Researcher: The target is a winged helix-turn-helix transcriptional regulator from Nitrososphaerota, and the site is mostly loops and strands.

Target: MQSLERGRFIENDDQKNGLLNVLADDYCRQIINQIMEEKKSAVQISQQTGIPPSTVYRKIMIMSNLKLLKTSGIISQEGKKIFLYQSKIKSVNAKFECGFINMEIIPNSFTSNL

Starting antibody Fv: VH: EVKLLESGPGLVQPSQTLSLTCTVSGFSLTQFRVSWVRQPPGKGLEWIAAINLDGEKGYNSALKSRLSINRDTSKSQVFLKMNSLQTEDTAIYFCTRMTLLKKKSYWGPGTMVTVSS VL: DIQMTQSPPSLSASLGDKVTITCQASQDIRKFLAWYQQKPGKAPRQLIRYASKLGLGTPSRFSGSGSGRDFSFSISNVASEDIASYYCLQALYLSTFGAGTKLEIK

Here is the predicted structure of the unmutated complex.
Amino acid sequence: MQSLERGRFIENDDQKNGLLNVLADDYCRQIINQIMEEKKSAVQISQQTGIPPSTVYRKIMIMSNLKLLKTSGIISQEGKKIFLYQSKIKSVNAKFECGFINMEIIPNSFTSNL
Amino acid sequence: EVKLLESGPGLVQPSQTLSLTCTVSGFSLTQFRVSWVRQPPGKGLEWIAAINLDGEKGYNSALKSRLSINRDTSKSQVFLKMNSLQTEDTAIYFCTRMTLLKKKSYWGPGTMVTVSS
Amino acid sequence: DIQMTQSPPSLSASLGDKVTITCQASQDIRKFLAWYQQKPGKAPRQLIRYASKLGLGTPSRFSGSGSGRDFSFSISNVASEDIASYYCLQALYLSTFGAGTKLEIK
């Protein structure tokens, strides 16, 4: 069995552009940092970053649509469903050459899958 | 308060199966990765296995064929099994909640396992 | 698995010295590296995280640097409480400790 020690290359230009926009966004970077090693609700993320809750929800939606987040649910003590988010990505390497972007993602898991 | 505590058999014979339990408190196993690290007497640290927030499992490749990591999230317990024990498996076994992004990692006190006939 | 080559295996220093320990990874691990201190009979303590960031309560005389494959850990103004073994740990995926460096004080 061969161990996968490197990430996955992104081929789709729309996905590359979406990811670049996420990385350029300071709020997205703060959110990803909060949910790398821990999964959190949008409320927890807002409380811990100081980002307004409405902004956190919008950024989570953007990142979820790009398939950058893993979502799960728990039931609160009050019986309310709460969504928890964790980053699927650990590292992104982007190389610009002659107008082309080559992009590698290292997943936030023991394997190289997203 | 975050705590991890290992428990195990202490003394086992070669060829038997080691079963270790890590009991955690102050955090949920569904929110943090827990790892097992061992240290033979007088030697260095060796990472051996981990279980992620979502239950994904990772193993040291040299030991993988003999290892199994599992958890019971409702009991806040992580389990490690190691088959076909040899005297070289004599070590202190730690469970730990390590981090690269937060300021503090948490370790149990370790449990000594001696493999001897 | 990613291999970590740590050197030296031991070193001896006088109080107030600066010492440097190195780790080399078998492949590019970005900055996914930590440094641990272990005193005899105790669990390891993380001193440096993410190659260069101080852990909780880590004195500023400890430092780490590097990225990719080559990493350094330094103690300036070595003190008697620094007698310990030191380990690097890669955490890109899975994890691997270096073999360790035992620090002794003259």
């Amino acid at each position: 069995m061969q161990s996968l020690e490197r990430g996955r290359f992104i081929e789709n230009d729309d996905q590359k552009n979406g990811l670049l926009n996420v990385l350029a966004d300071d709020y997205c970077r703060q959110i990803i940092n909060q949910i790398m090693e821990e999964k959190k609700s949008a409320v927890q993320i807002s409380q811990q970053t100081g980002i307004p809750p409405s902004t956190v929800y919008r950024k989570i939606m953007i990142m979820s649509n790009l398939k950058l987040l893993k979502t799960s649910g728990i039931i609160s003590q009050e019986g309310k469903k709460i969504f928890l988010y964790q980053s699927k990505i650990k590292s992104v390497n982007a190389k610009f050459e002659c107008g082309f972007i080559n992009m590698e993602i290292i997943p936030n898991s023991f394997t190289s899958n997203l | 308060e975050v705590k991890l505590l290992e428990s195990g058999p202490g003394l086992v014979q070669p060829s038997q199966t080691l079963s270790l339990t890590c009991t955690v408190s102050g955090f949920s196993l569904t929110q943090f990765r827990v790892s097992w690290v061992r240290q033979p007497p007088g030697k260095g640290l060796e990472w051996i296995a981990a279980i992620n927030l979502d239950g994904e499992k990772g193993y040291n490749s040299a030991l993988k064929s003999r290892l199994s990591i599992n958890r019971d999230t409702s009991k806040s317990q992580v389990f490690l099994k190691m088959n076909s024990l040899q005297t070289e498996d004599t070590a202190i076994y730690f469970c730990t909640r390590m981090t690269l992004l937060k300021k503090k990692s948490y370790w149990g006190p370790g449990t000594m396992v001696t493999v001897s006939s | 698995d990613i291999q970590m080559t740590q050197s030296p295996p031991s070193l001896s220093a006088s109080l107030g010295d600066k010492v440097t320990i190195t780790c080399q990874a078998s492949q590019d691990i970005r900055k996914f590296l930590a440094w641990y201190q272990q005193k005899p009979g105790k669990a390891p303590r993380q001193l440096i995280r993410y190659a260069s960031k101080l852990g909780l309560g880590t004195p500023s005389r400890f430092s780490g640097s590097g990225s990719g494959r080559d990493f350094s850990f330094s103690i300036s103004n070595v003190a008697s409480e620094d007698i310990a073994s030191y380990y690097c740990l890669q955490a890109l995926y899975l994890s691997t400790f270096g073999a360790g460096t035992k620090l002794e004080i003259k």

Modeller: All structures and outcomes here are computed predictions, untested by experiment. Numbering is sequential along each chain.

Researcher: The first step makes three heavy-chain edits: R to K at position 33, L to Q at 53 and T to A at 99. What happens?

Modeller: The arginine rests on target F110, the leucine lies against E38, K39 and Q86, and the threonine hydrogen-bonds to E37. With the edits, the modelled interface improves greatly, making this the parent sequence. Lysine keeps the F110 contact, alanine only grazes E37, and glutamine bonds to the E37 backbone. Heavy-chain Q31 gains bonds to target K39 and Q44, and heavy-chain D54 a salt bridge to K39. This polar network may explain the gain, though no edit is isolated.

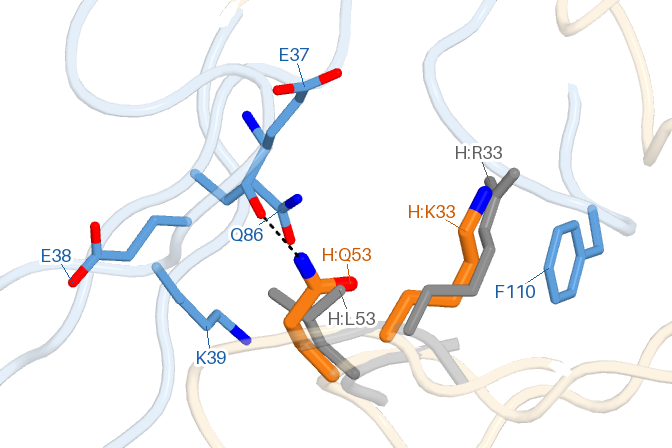
Heavy-chain L to Q at position 53 and R to K at 33, old side chains gray and new orange, with target E37, K39, Q86 and F110 blue. In every panel, a dashed line is a polar contact in that particular model; the discussion ignores those that don't recur across predictions.

Researcher: What about heavy-chain F to R at position 32 with light-chain Y to K at 93?

Modeller: The phenylalanine contacts target E38; the tyrosine touches E5 and F110 and bonds to the F110 backbone. The pair ranks far worse. Arginine reaches target E37 and E38, but lysine merely brushes E5, suggesting that the lost tyrosine ring matters.

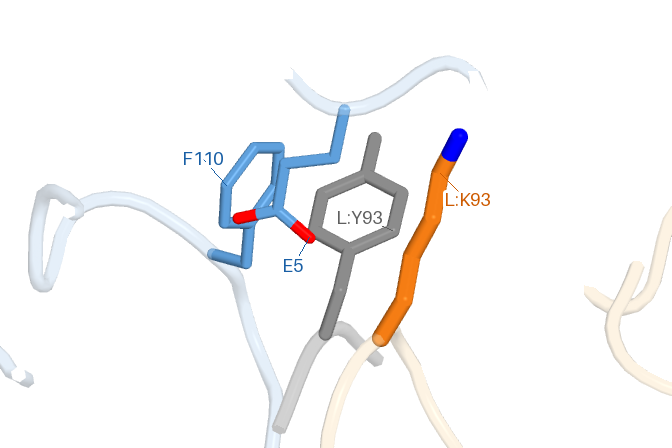
Light-chain Y to K at position 93, with target E5 and F110.

Researcher: And heavy-chain K to R at positions 57 and 102, with light-chain F to Y at 32?

Modeller: The first lysine skims target F110, the second forms a salt bridge with E38, and the phenylalanine covers K90 and S91. This comes out behind in the prediction. The salt bridge survives and tyrosine bonds to the K90 backbone, but packing against E38 and S91 goes, as does heavy-chain E56's bond to target F110. Those losses may outweigh the new bond.

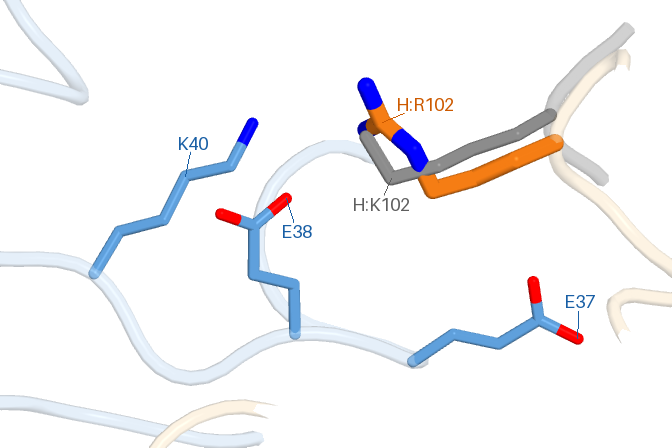
Heavy-chain K to R at position 102, with target E37, E38 and K40.

Researcher: How do heavy-chain T to A at position 30 and K to Q at 57 fare?

Modeller: Both originals are peripheral, threonine near target K39 and L84, lysine near F110. The variant ranks better and becomes the parent sequence. Alanine additionally grazes target I74, and glutamine T111, but such faint contacts don't explain the gain.

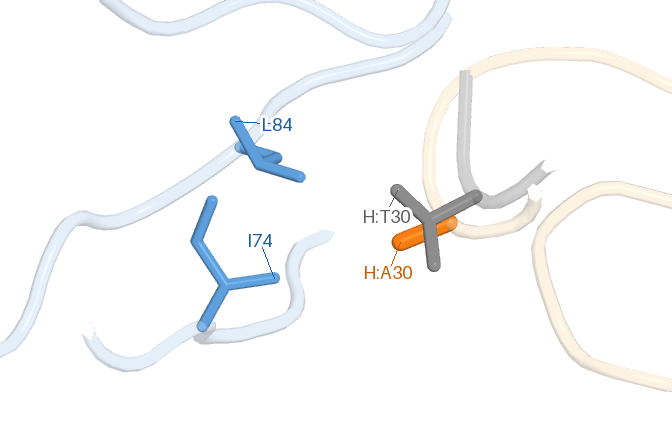
Heavy-chain T to A at position 30, with target I74 and L84.

Researcher: Next come heavy-chain F to S at position 32 and L to Y at 101, with light-chain F to Q at 32.

Modeller: In that order, the originals lie against target E38, against M36 and E37, and against K90 and S91. The modelled interface deteriorates sharply, and no reliable pose emerges. Replacing both phenylalanines with smaller polar residues may remove needed packing.

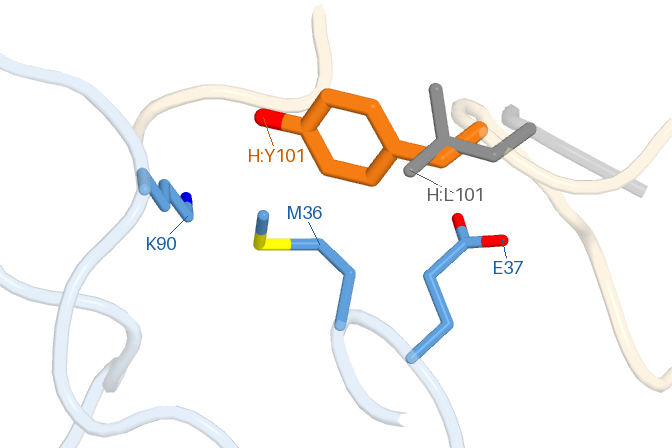
Heavy-chain L to Y at position 101, with target M36, E37 and K90.

Researcher: What of heavy-chain A to D at position 30 and Q to V at 31?

Modeller: The alanine hardly reaches the target, while the glutamine hydrogen-bonds to its K39 and Q44. The calculation disfavors this step. Aspartate only brushes target K39. Valine keeps the backbone pairing with K39 and touches E38, but its side chain cannot hydrogen-bond, a likely cost.

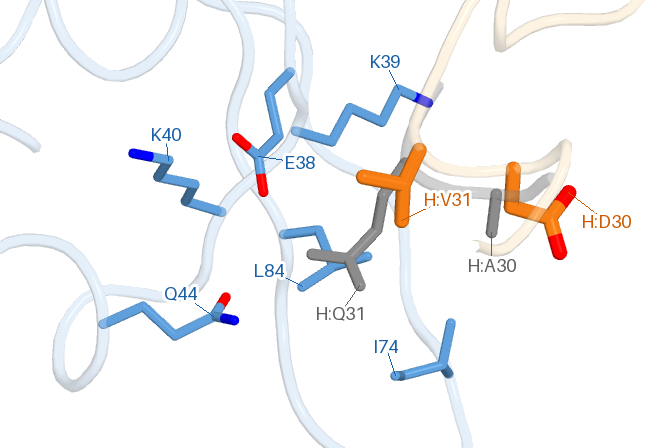
Heavy-chain Q to V at position 31 and A to D at 30, with target E38, K39 and Q44.

Researcher: And heavy-chain F to N at position 32 and L to E at 101, with light-chain F to Q at 32?

Modeller: The rings meet target E38, K90 and S91, and the leucine M36 and E37. This is predicted to be very damaging. The placement is uncertain, but besides the loss of both rings, a glutamate near acidic E37 and E38 would plausibly be repelled.

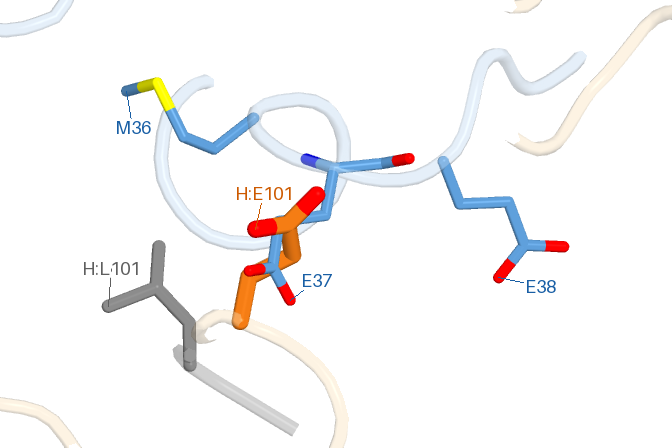
Heavy-chain L to E at position 101, laid onto the parent sequence's pose, with target M36, E37 and E38.

Researcher: What follows from heavy-chain K to Q at position 102, with light-chain A to S at 91 and Y to S at 93?

Modeller: The lysine pairs with target E38, the alanine's backbone bonds to K90, and the tyrosine spans E5, R6 and F110. The variant ranks far worse. Glutamine holds target E37 but forms no salt bridge, light-chain S91 loses the K90 bond, and light-chain S93 only bonds to target E5. Lost charge pairing and packing probably both contribute.

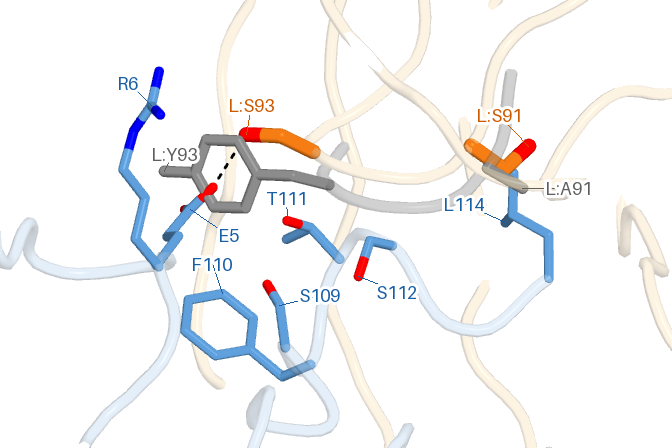
Light-chain Y to S at position 93 and A to S at 91, with target E5, R6 and F110.

Researcher: How about heavy-chain Q to F at position 53 and L to R at 101?

Modeller: The glutamine bonds to the target's E37 backbone and touches K39 and Q86; the leucine sits on M36 and E37. This falls far behind in the prediction. Phenylalanine keeps the packing without the bond, and arginine trades target M36 for a bond to N33. Heavy-chain D54 also loses its salt bridge to target K39. The original polar and nonpolar arrangement seems to fit better.

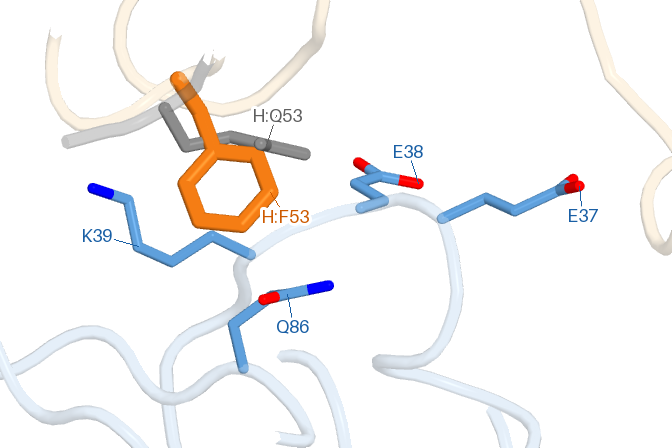
Heavy-chain Q to F at position 53, with target E37, K39 and Q86.

Researcher: Then heavy-chain N to I at position 52 and E to H at 56, with light-chain Q to Y at 27?

Modeller: The asparagine contacts target F110, the glutamate bonds to S109 and touches T111, and the glutamine skims the target's N-terminus. The calculation strongly disfavors this, giving no dependable pose. Disruption around F110 is possible, but there are no contacts to confirm it.

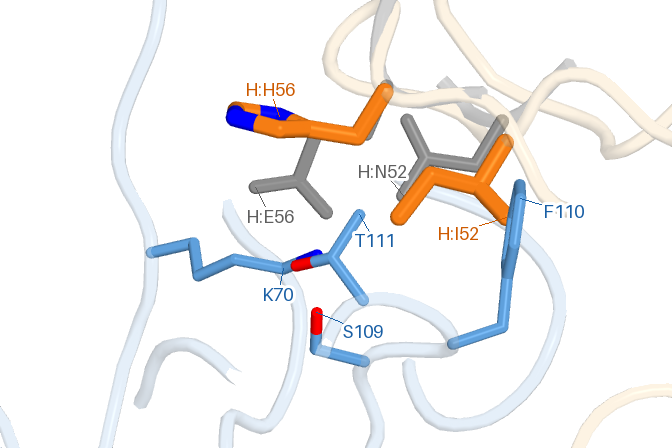
Heavy-chain E to H at position 56 and N to I at 52, overlaid on the parent sequence's pose, with target S109, F110 and T111.

Researcher: What about heavy-chain A to F at position 50, with light-chain D to Y at 28 and Y to R at 93?

Modeller: The alanine and the original tyrosine both flank target F110, and the aspartate grazes L4. The modelled interface deteriorates greatly, leaving the placement unresolved. Perhaps the bulky phenylalanine crowds F110 while arginine removes its aromatic partner.

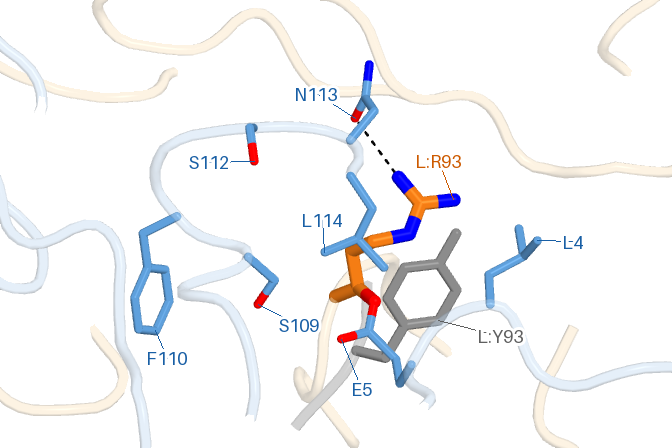
Light-chain Y to R at position 93, with target L4, E5 and F110.

Researcher: And heavy-chain I to W at position 51 and E to L at 56, with light-chain L to E at 92?

Modeller: The isoleucine scarcely meets target F110, the glutamate engages S109 and T111, and the leucine touches I106 while its backbone bonds to K90. This ranks far worse, with no trustworthy pose. Removing a hydrogen-bonding group and putting charge against nonpolar I106 could both hurt.

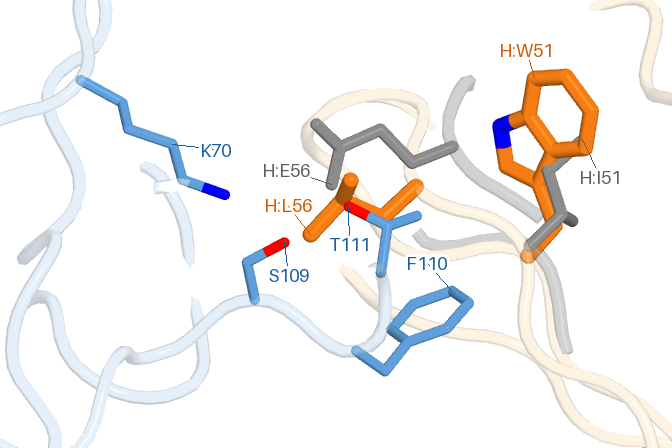
Heavy-chain E to L at position 56 and I to W at 51, overlaid on the parent sequence's pose, with target S109, F110 and T111.

Researcher: Next are heavy-chain A to N at position 30 and L to I at 100, with light-chain K to R at 31.

Modeller: The alanine brushes target K39, I74 and L84, the leucine's backbone bonds to E37, and the lysine has no lasting contact. This step is predicted to be advantageous and gives the new parent sequence. Asparagine settles against target I74, isoleucine keeps the backbone bond, and arginine stays unengaged. Heavy-chain Q53 and light-chain Q27 gain bonds to target Q86 and E5 respectively, and light-chain R30 pairs with target E104. Together these may outweigh light-chain Y93's lost bond to target F110.

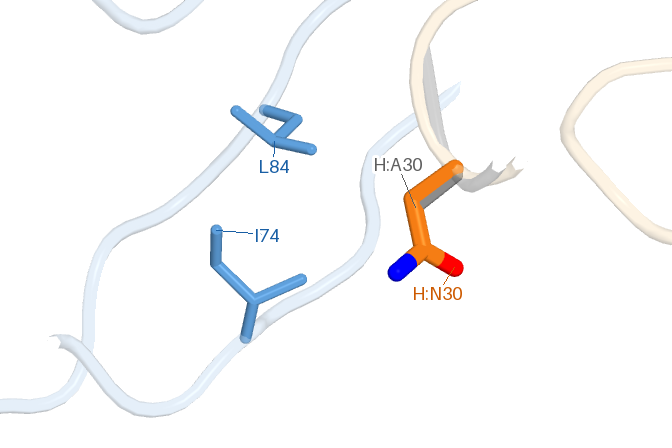
Heavy-chain A to N at position 30, with target I74 and L84.

Researcher: What of heavy-chain F to R at position 32, with light-chain A to E at 91 and Y to H at 93?

Modeller: The phenylalanine meets target E38, the alanine's backbone bonds to K90, and the tyrosine reaches E5, R6 and the stretch around F110. The variant comes out far behind in the prediction. Arginine gains a salt bridge to target E38 as heavy-chain K102 loses its own, glutamate sits near acidic target E37, and histidine retains only F110. Repulsion and reduced packing are likely causes.

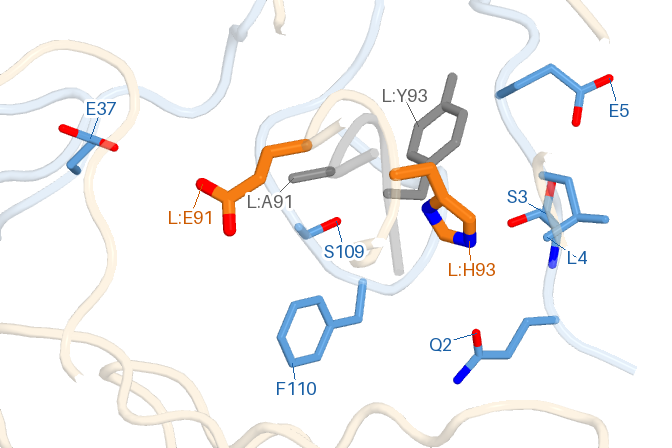
Light-chain Y to H at position 93 and A to E at 91, with target E5, E37 and F110.

Researcher: How do heavy-chain F to W at position 32, N to Q at 52 and I to L at 100 fare?

Modeller: The originals contact target E38, F110 and E37, respectively. The result ranks far worse. Those contacts persist, and tryptophan adds a bond to E38, but heavy-chain K33 and K102 lose packing against target F110 and E38. The larger side chains may displace their neighbours, though the contacts hardly explain so large a drop.

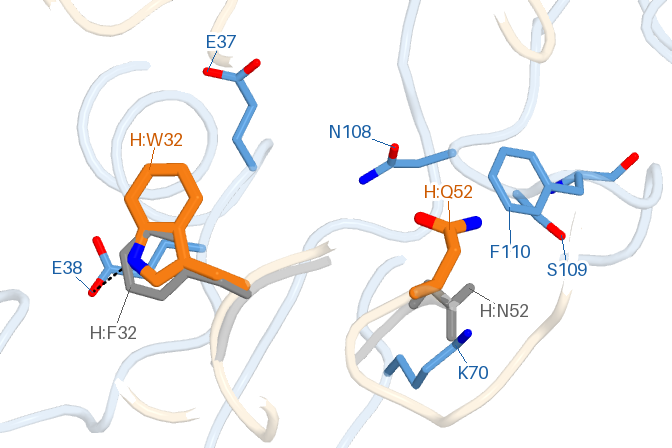
Heavy-chain N to Q at position 52 and F to W at 32, with target E37, E38 and F110.

Researcher: Which design is best overall?

Modeller: The one carrying the edits of steps one, four and thirteen. It ranks far better than the start, with a confidently predicted interface.

Its sequence: VH: EVKLLESGPGLVQPSQTLSLTCTVSGFSLNQFKVSWVRQPPGKGLEWIAAINQDGEQGYNSALKSRLSINRDTSKSQVFLKMNSLQTEDTAIYFCTRMAILKKKSYWGPGTMVTVSS VL: DIQMTQSPPSLSASLGDKVTITCQASQDIRRFLAWYQQKPGKAPRQLIRYASKLGLGTPSRFSGSGSGRDFSFSISNVASEDIASYYCLQALYLSTFGAGTKLEIK

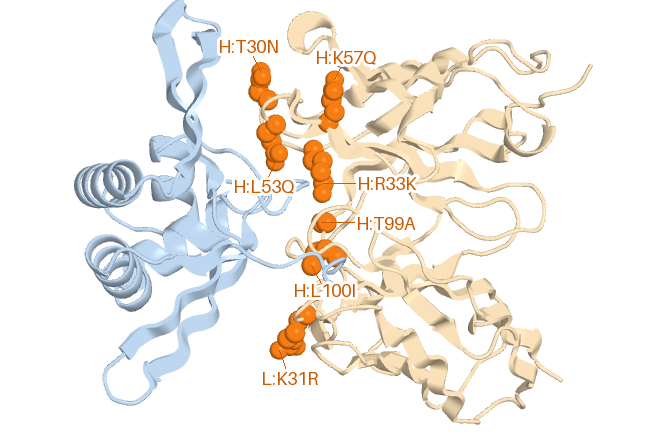
The whole final complex, target pale blue and binder pale orange, with side chains that differ from the start as orange spheres.

Researcher: So what does this target want from a binder?

Modeller: The predictions favor holding several patches at once, though combined edits leave individual preferences inferred. Along target M36 to K39, they favor hydrogen-bonding glutamines at heavy-chain 31 and 53, nonpolar packing from heavy-chain F32 and L101, and heavy-chain K102 paired with target E38.

Around target F110, they favor small heavy-chain A50, polar heavy-chain K33, N52 and E56, and aromatic light-chain Y93. Light-chain F32 and L92 cover target K90, S91 and I106, while light-chain R30 complements target E104.

The calculation disfavors combinations that replace those aromatic residues, add bulk around target F110, remove the glutamines' hydrogen bonds, or place acidic side chains beside target E37 or I106.